# Designing a minibinder for a peptidyl-prolyl isomerase

Our target is a peptidyl-prolyl cis-trans isomerase from Oceanospirillaceae.

Target sequence: MKSGGLAMALALSVAVLAGCGEDPEEAAFRQSLKDKALNDDNRRAGDAFMTQNAAVEGVVTLPSGLQYRVLREGVGRSPEAGGKVRVHYEGRLVDGTVFESSYSDGEPVELSLRQVIPGWREGMSLMREGGEWMLYVPPELAYGATSPSPDIPANSTLVFKVELLDVMTQ

Starting binder: QELKEIRKEYFEELKEAFRLYMKYPDQPIMKKHGDYLKERYKEAKKYGDDEELEELYEEFLKNQ

Folding the sequences together gives this model.
């Protein structure tokens, strides 16, 4: 399981007449290998978070590995599988770093549950309109070993607060 | 030898990133970072060609 210290270099080099420093492309590729090793540590940190979080009062762990905690229970209907909803959300890494928030823009988002990550699809399908939940999403229900943006490393466990504003008809 | 294996892993991860982009088009983070994936594609081309990556990139461009 450990991917320790494999230092590799792949470079297309341009020879510079003066001073031979490290090839920038080789340096960038070497950095990519270091980033992969750090992402294995990121997976372990997320797993530890989920283990601790499962014991927190109010947190429910589902068979899928999704965890949630109800901040406010809604009173309306639940979305159908693949249904359209309007939400506010804030996403964080397990260290608390916010990577995205619809609240910052002041605009909720409309989305189809058919076209979002599995953790959102499952979690929001259990919510009722007017509810506000925490969703704790392991990598398997999000982006796995892939980094979807500069702000979300590979193997990230993601923490979302989701406010389900409207359950819309198809 | 080892460089060849590392390059293969890099291409496989990048192909998966494009698949996820297209699989979850309503996920807000995906909409926001198409340019990030485009830049990653351009960088990868410096290290070789991968037919499946080309196909995924062409499909990605249709979704821009």
């Amino acid at each position: 399981m450990k991917s320790g210290g494999l230092a590799m270099a792949l470079a297309l080099s341009v020879a510079v007449l003066a001073g031979c420093g490290e090839d920038p492309e080789e340096a960038a590729f070497r950095q990519s290998l270091k980033d992969k090793a750090l992402n294995d540590d990121n997976r372990r940190a997320g797993d530890a978070f989920m283990t601790q979080n499962a014991a927190v009062e109010g947190v429910v762990t589902l068979p899928s590995g999704l965890q949630y905690r109800v901040l406010r229970e809604g009173v309306g209907r639940s979305p159908e599988a693949g249904g359209k909803v309007r939400v506010h959300y804030e996403g964080r890494l397990v260290d608390g770093t916010v990577f995205e928030s619809s609240y910052s823009d002041g605009e909720p988002v409309e989305l189809s549950l058919r076209q979002v990550i599995p953790g959102w699809r499952e979690g929001m399908s259990l919510m009722r309109e007017g509810g506000e939940w925490m969703l704790y999403v392991p990598p398997e229900l999000a982006y796995g070993a892939t980094s979807p943006s500069p702000d979300i490393p590979a193997n990230s466990t993601l923490v979302f607060k989701v406010e389900l504003l409207d359950v819309m008809t198809q | 030898q080892e460089l060849k294996e590392i390059r293969k892993e890099y291409f496989e991860e990048l192909k998966e990133a494009f698949r996820l982009y297209m699989k979850y088009p309503d996920q807000p983070i995906m909409k926001k970072h198409g340019d990030y994936l485009k830049e990653r594609y351009k960088e990868a081309k410096k290290y070789g060609d991968d037919e499946e990556l080309e196909e995924l990139y062409e499909e990605f461009l249709k979704n821009q």

Every structure and effect you will meet here is computed, by comparing predicted interfaces, and none is measured.

## The binder's loop and its flanking helices

We begin with two binder edits, D to N at position 26 and Q to N at position 27. Predicted affinity falls sharply, and the mutant has no reliable binding pose. In the parent, our best design so far, these residues hydrogen-bond to the target's backbone at S112, Q115 and I117. A shorter side chain at 27 may not reach, though either edit could be responsible.

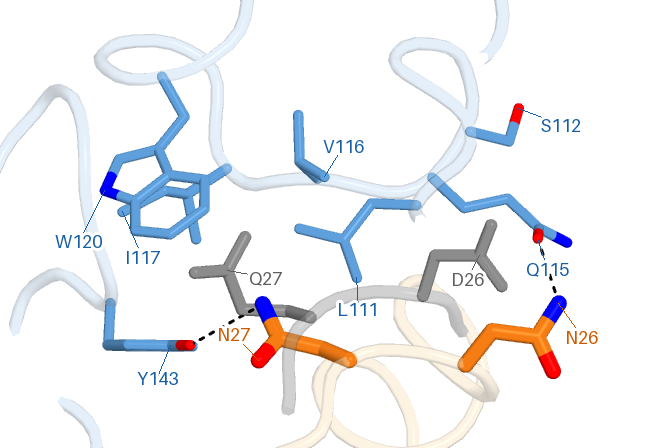
The edits Q to N at 27 and D to N at 26 near target S112, Q115 and I117, with old side chains gray, new ones orange and target residues blue. Dashes in these pictures mark polar contacts in a single prediction; the discussion ignores those that don't recur across predictions.

Next come L to I at position 3, E to D at 13, L to K at 20 and Y to A at 36. The set is predicted to be highly damaging, with no dependable pose. The parent's L20 rests against target Y143 and T146, and its Y36 against target P148 to P150. Lysine and alanine plausibly replace that nonpolar packing poorly.

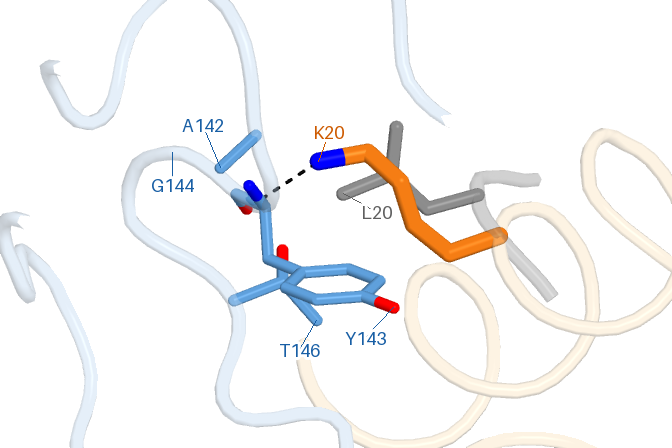
L to K at position 20, beside target Y143 and T146.

Now take E to R at position 13, K to L at 23, Y to K at 24 and Y to L at 36. This mutant is predicted to be strongly deleterious, and its placement is uncertain. Among other changes, it removes the ring that covers target V116, I117 and P118, a greasy patch unlikely to welcome a charge.

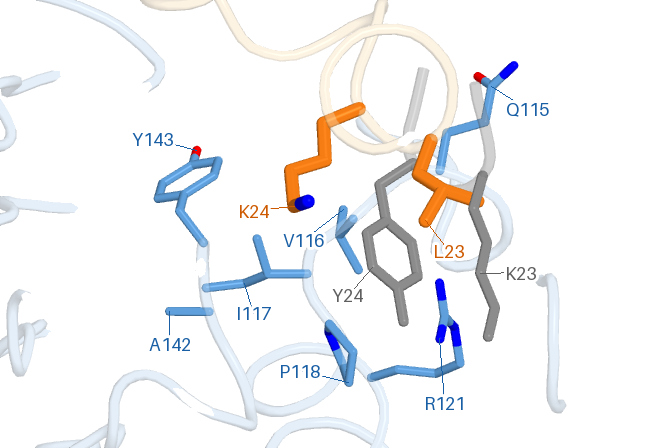
Y to K at position 24 and K to L at 23, with target Q115 to P118.

With E to K at position 13 and Y to H at 24, predicted affinity drops steeply. Binder K13 gives up glutamate's contacts with target T146 and S147, while the smaller H24 keeps target V116 and I117 but misses P118. The salt bridge from binder E9 to target K36 also goes.

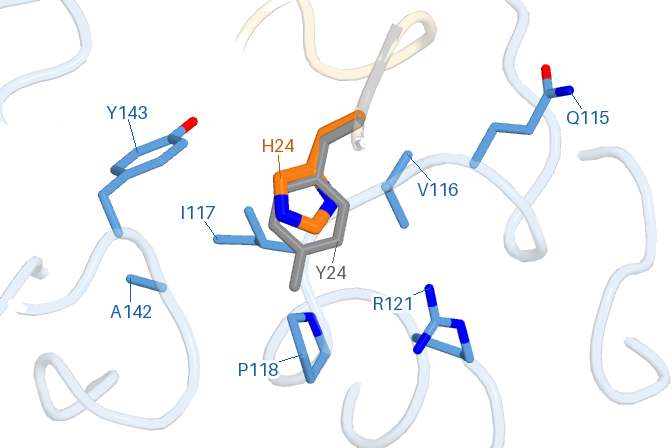
Y to H at position 24, facing target V116, I117 and P118.

Let's combine L to F at position 3, Y to H at 24, P to E at 25 and K to R at 32. The prediction is a heavy loss. Binder F3 gains packing around target F29, and binder R32 pairs with target E100. But H24 again misses target P118, and the binder's E25 only grazes target Q115, where proline sat snugly. Those loop contacts may matter more than the additions.

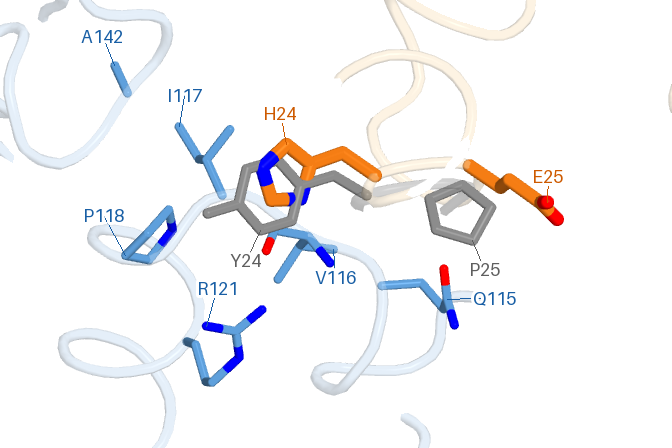
Y to H at position 24 and P to E at 25, near target Q115 to P118.

## The first helix

Consider E to L at position 2 and A to Q at 17. The pair is predicted to be beneficial and becomes the parent. Where glutamate had no lasting contact, binder L2 lies against target E25 and F29, a natural place for a nonpolar side chain. As the pose shifts, binder Q17 takes over from E13, touching target T146 and hydrogen-bonding to the backbone of S147. Either edit could supply the gain.

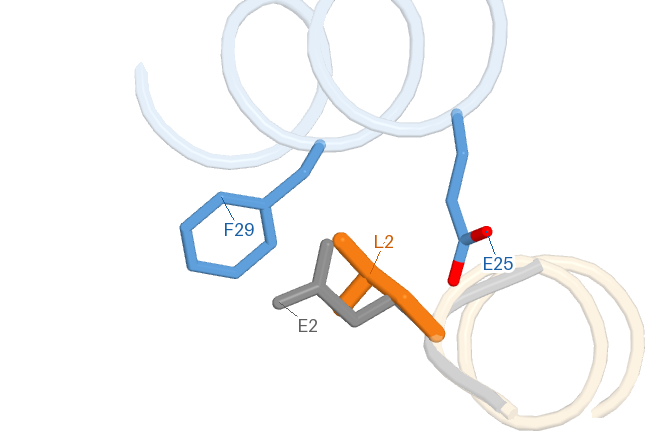
E to L at position 2, beside target E25 and F29, with the old binder superimposed on the new pose.

## Around the target's Q115 and Y143

We move to K to E at position 23, P to Q at 25, D to S at 26 and H to M at 33. Predicted affinity rises, and we carry all four forward. Binder E23 only brushes target Q115, but Q25 makes a backbone hydrogen bond with it, perhaps because glutamine has the amide hydrogen that proline lacks. Binder S26 keeps aspartate's hydrogen bonds and adds packing on target S112, while M33 extends from target S149 to P150. Binder Y24 and Q27 now engage target Y143, although binder K32 loses its salt bridges. We cannot credit any single edit.

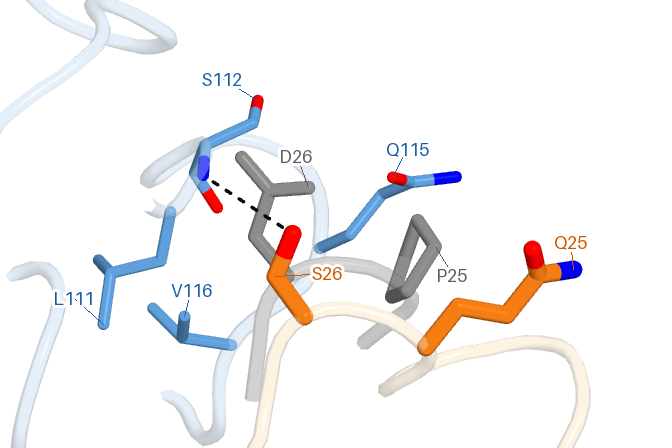
D to S at position 26 and P to Q at 25, with target L111, S112 and Q115.

What about E to W at position 13, L to P at 20, P to R at 28 and I to F at 29? They are predicted to be severely damaging, leaving no trustworthy pose. Proline could disrupt the first helix, and arginine puts a charge where binder P28 met the rings of target Y89 and W120.

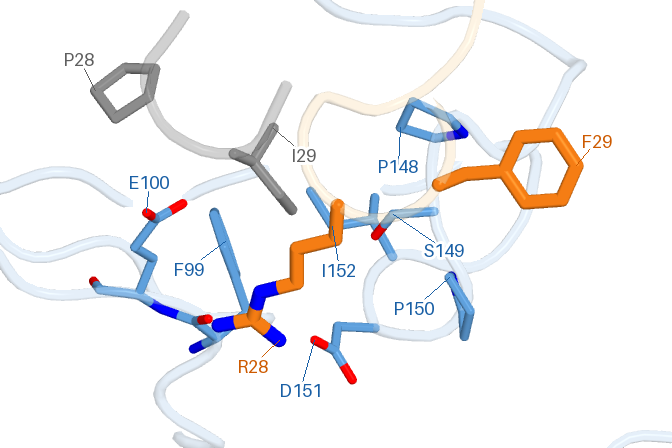
I to F at position 29 and P to R at 28, overlaid on the parent's pose near target F99, E100 and I152.

For E to V at position 9, E to M at 16, E to F at 23 and Y to Q at 24, predicted affinity plunges. No clear pose emerges. Valine cannot keep the salt bridge to target K36, and glutamine lacks tyrosine's broad face, so both are suspects.

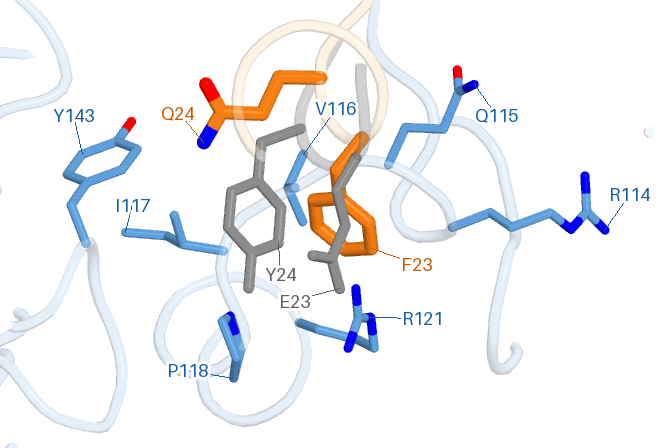
Y to Q at position 24 and E to F at 23, overlaid on the parent's pose near target Q115 to P118 and Y143.

Here we have E to D at position 9, Q to E at 25, I to V at 29 and Y to K at 47. The combination is predicted to be very deleterious, with its pose unresolved. The edits at 9 and 29 shorten side chains that reached target K36 and F99, respectively. Lysine also replaces a ring resting on target L12. Any of these might contribute.

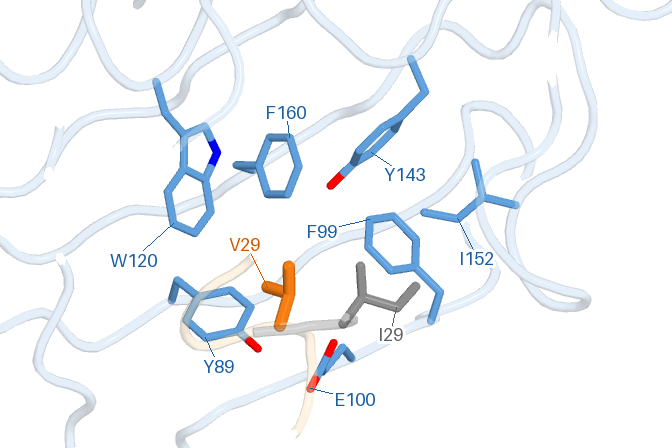
I to V at position 29, overlaid on the parent's pose among target Y89, F99 and I152.

Then come E to M at position 9, E to K at 16, E to Y at 23 and Y to H at 24. Predicted affinity falls a long way, and the binder finds no convincing placement. Once more, the charge facing target K36 and the tyrosine over target P118 disappear together, so we cannot separate their effects.

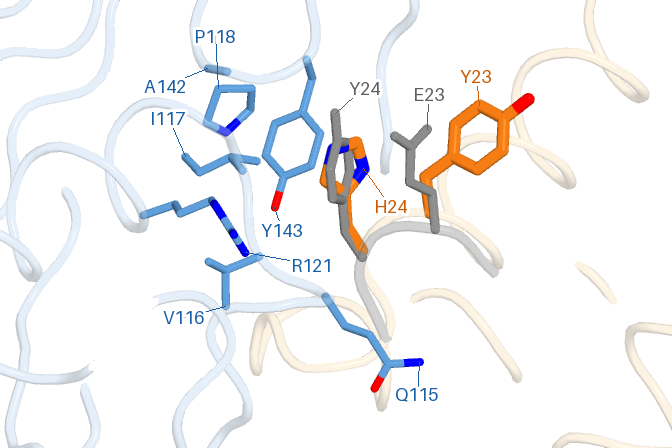
Y to H at position 24 and E to Y at 23, near target Q115 to P118 and Y143.

Try E to D at position 16, S to Y at 26, Y to G at 36 and K to R at 46. This is predicted to be highly damaging, without a reliable pose. Tyrosine may crowd the space serine occupies by target L111, S112 and Q115. Glycine removes the side chain touching target P150 and could loosen the second helix.

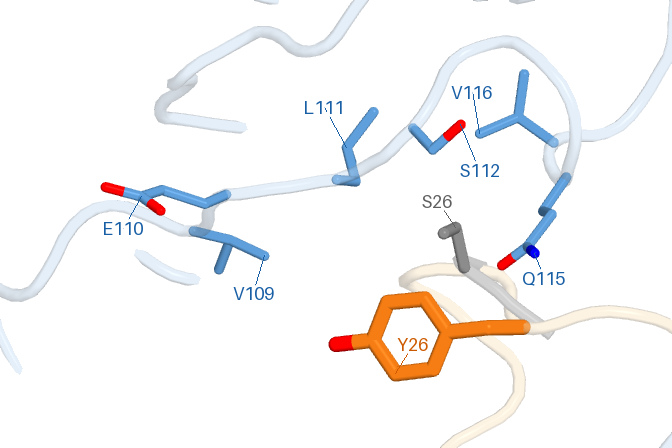
S to Y at position 26, beside target L111, S112 and Q115.

## The aromatic pocket and its rim

Now we pair I to W at position 29 with E to Q at 58. Predicted affinity falls. Position 58 makes no lasting target contact either way, which points toward the tryptophan. Like isoleucine, it touches target F99, but it also reaches Y89, W120 and F160 and hydrogen-bonds to Y143. Meanwhile binder Q27 loses its own bond to Y143, and S26 loses packing on target L111 and S112. Filling the pocket seems to come at the loop's expense.

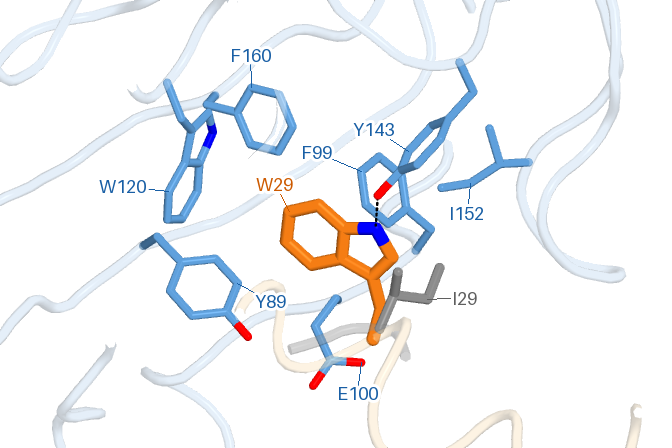
I to W at position 29, among target Y89, F99, W120, Y143 and F160.

The edits E to Q at position 16 and Y to Q at 24 are predicted to be strongly deleterious. Binder Q16 still touches target T146. Binder Q24 gains a hydrogen bond to the backbone of target I117 but leaves P118 and Y143, and binder Q27 loses its bond to Y143. A polar contact appears a poor substitute for the ring.

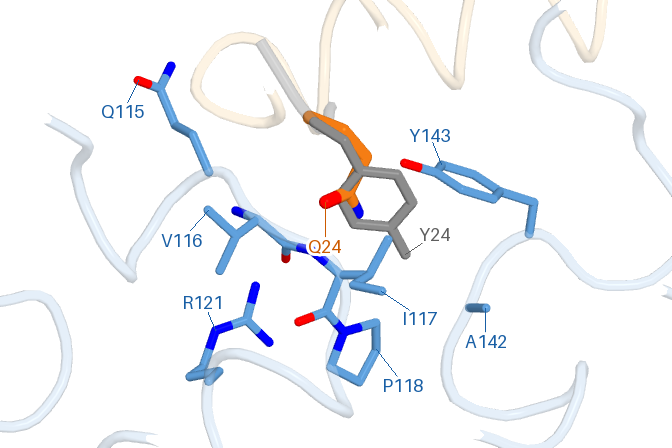
Y to Q at position 24, with target I117, P118 and Y143.

Take E to H at position 16, L to F at 20, M to I at 30 and E to D at 43. The predicted loss is large, and the pose shifts. Binder H16 scarcely reaches target T146, and F20 keeps only Y143 of leucine's target partners. Binder I30 leaves Y143, while position 43 stays out of contact. Shape, as well as greasiness, seems to matter here.

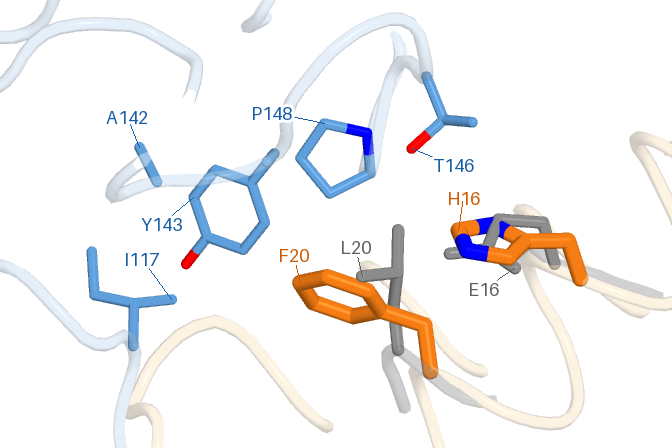
L to F at position 20 and E to H at 16, near target Y143, T146 and P148.

With L to E at position 2, Y to M at 10, I to W at 29 and Y to L at 47, the mutant is predicted to be deleterious. Binder E2 lets go of target E25 and F29. Binder M10 and L47 still meet target L12, but leucine drops tyrosine's hydrogen bond to the backbone of target S13. W29 enters the pocket, and the same loop contacts vanish as before.

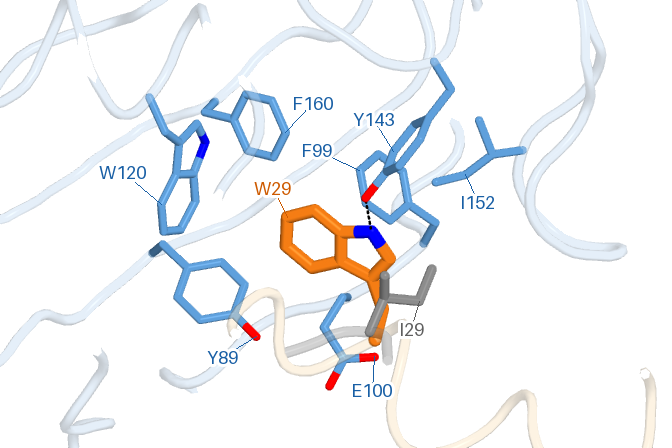
I to W at position 29, surrounded by target Y89, F99, W120, I152 and F160.

Suppose we make Y to I at position 24 and Y to F at 47. Predicted affinity drops sharply. In a shifted pose, binder I24 keeps target V116, I117 and Y143 but misses P118. Binder F47, lacking the hydroxyl, leaves target L12 and S13 for A28. Either tyrosine may help hold the binder in place.

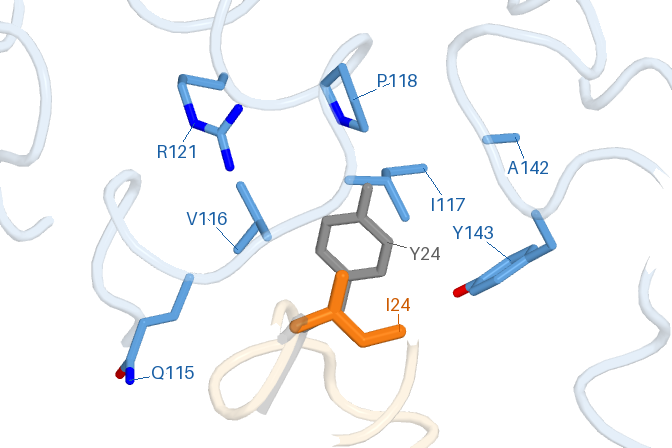
Y to I at position 24, facing target V116, I117, P118 and Y143.

Pairing I to W at position 29 with Y to L at 47 is predicted to be damaging. Binder L47 keeps target L12 without the bond to S13. W29 again trades isoleucine's fit for wider aromatic packing, while binder S26 loses packing and Q27 its bond to target Y143. That recurring pattern suggests the large ring displaces the loop.

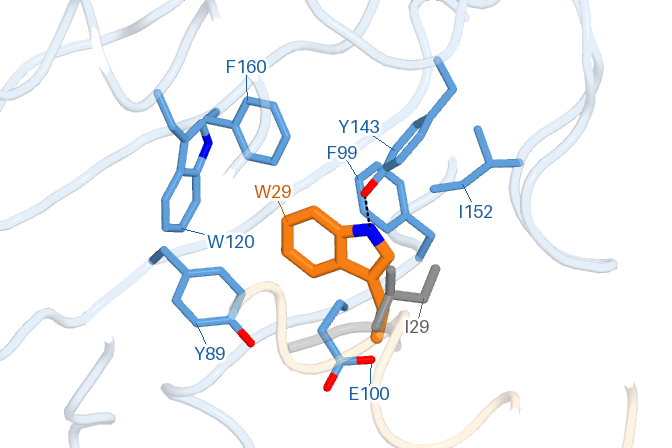
I to W at position 29, with target F99, W120, Y143 and F160.

## What this target wants

Our best design carries the edits at positions 2, 17, 23, 25, 26 and 33. Its interface is confidently modelled, and its predicted affinity is far above the start's.

Final binder: QLLKEIRKEYFEELKEQFRLYMEYQSQPIMKKMGDYLKERYKEAKKYGDDEELEELYEEFLKNQ

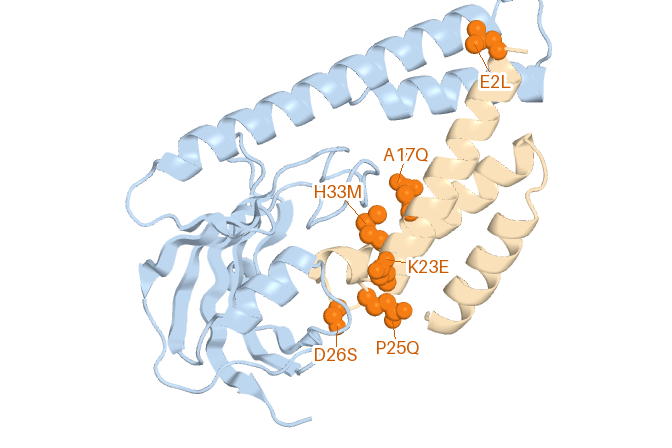
The final complex, with the target pale blue, the binder pale orange and side chains that differ from the start as orange spheres.

Because the edits come in groups, advice on any one position is an inference. The predictions favor a binder loop fitted closely to the target's 111 to 120 stretch: tyrosine at 24 covering V116 to P118, a backbone free to hydrogen-bond at 25, a small polar residue at 26, and glutamine at 27 bonding to I117 and Y143. Binder P28 and a medium-sized I29 then suit the aromatic pocket.

Around that core, they favor nonpolar packing from binder L20, M30, M33 and Y36 along the target's 143 to 150 loop, with binder E16 and Q17 at its edge. Farther out, they favor leucine at 2 against target F29, glutamate at 9 opposite target K36, and tyrosine at 47 by target L12 and S13.

They disfavor replacing Y24, since every mutant that does so fares far worse, and putting tryptophan at 29, where extra pocket contacts come with a weaker predicted hold on the target.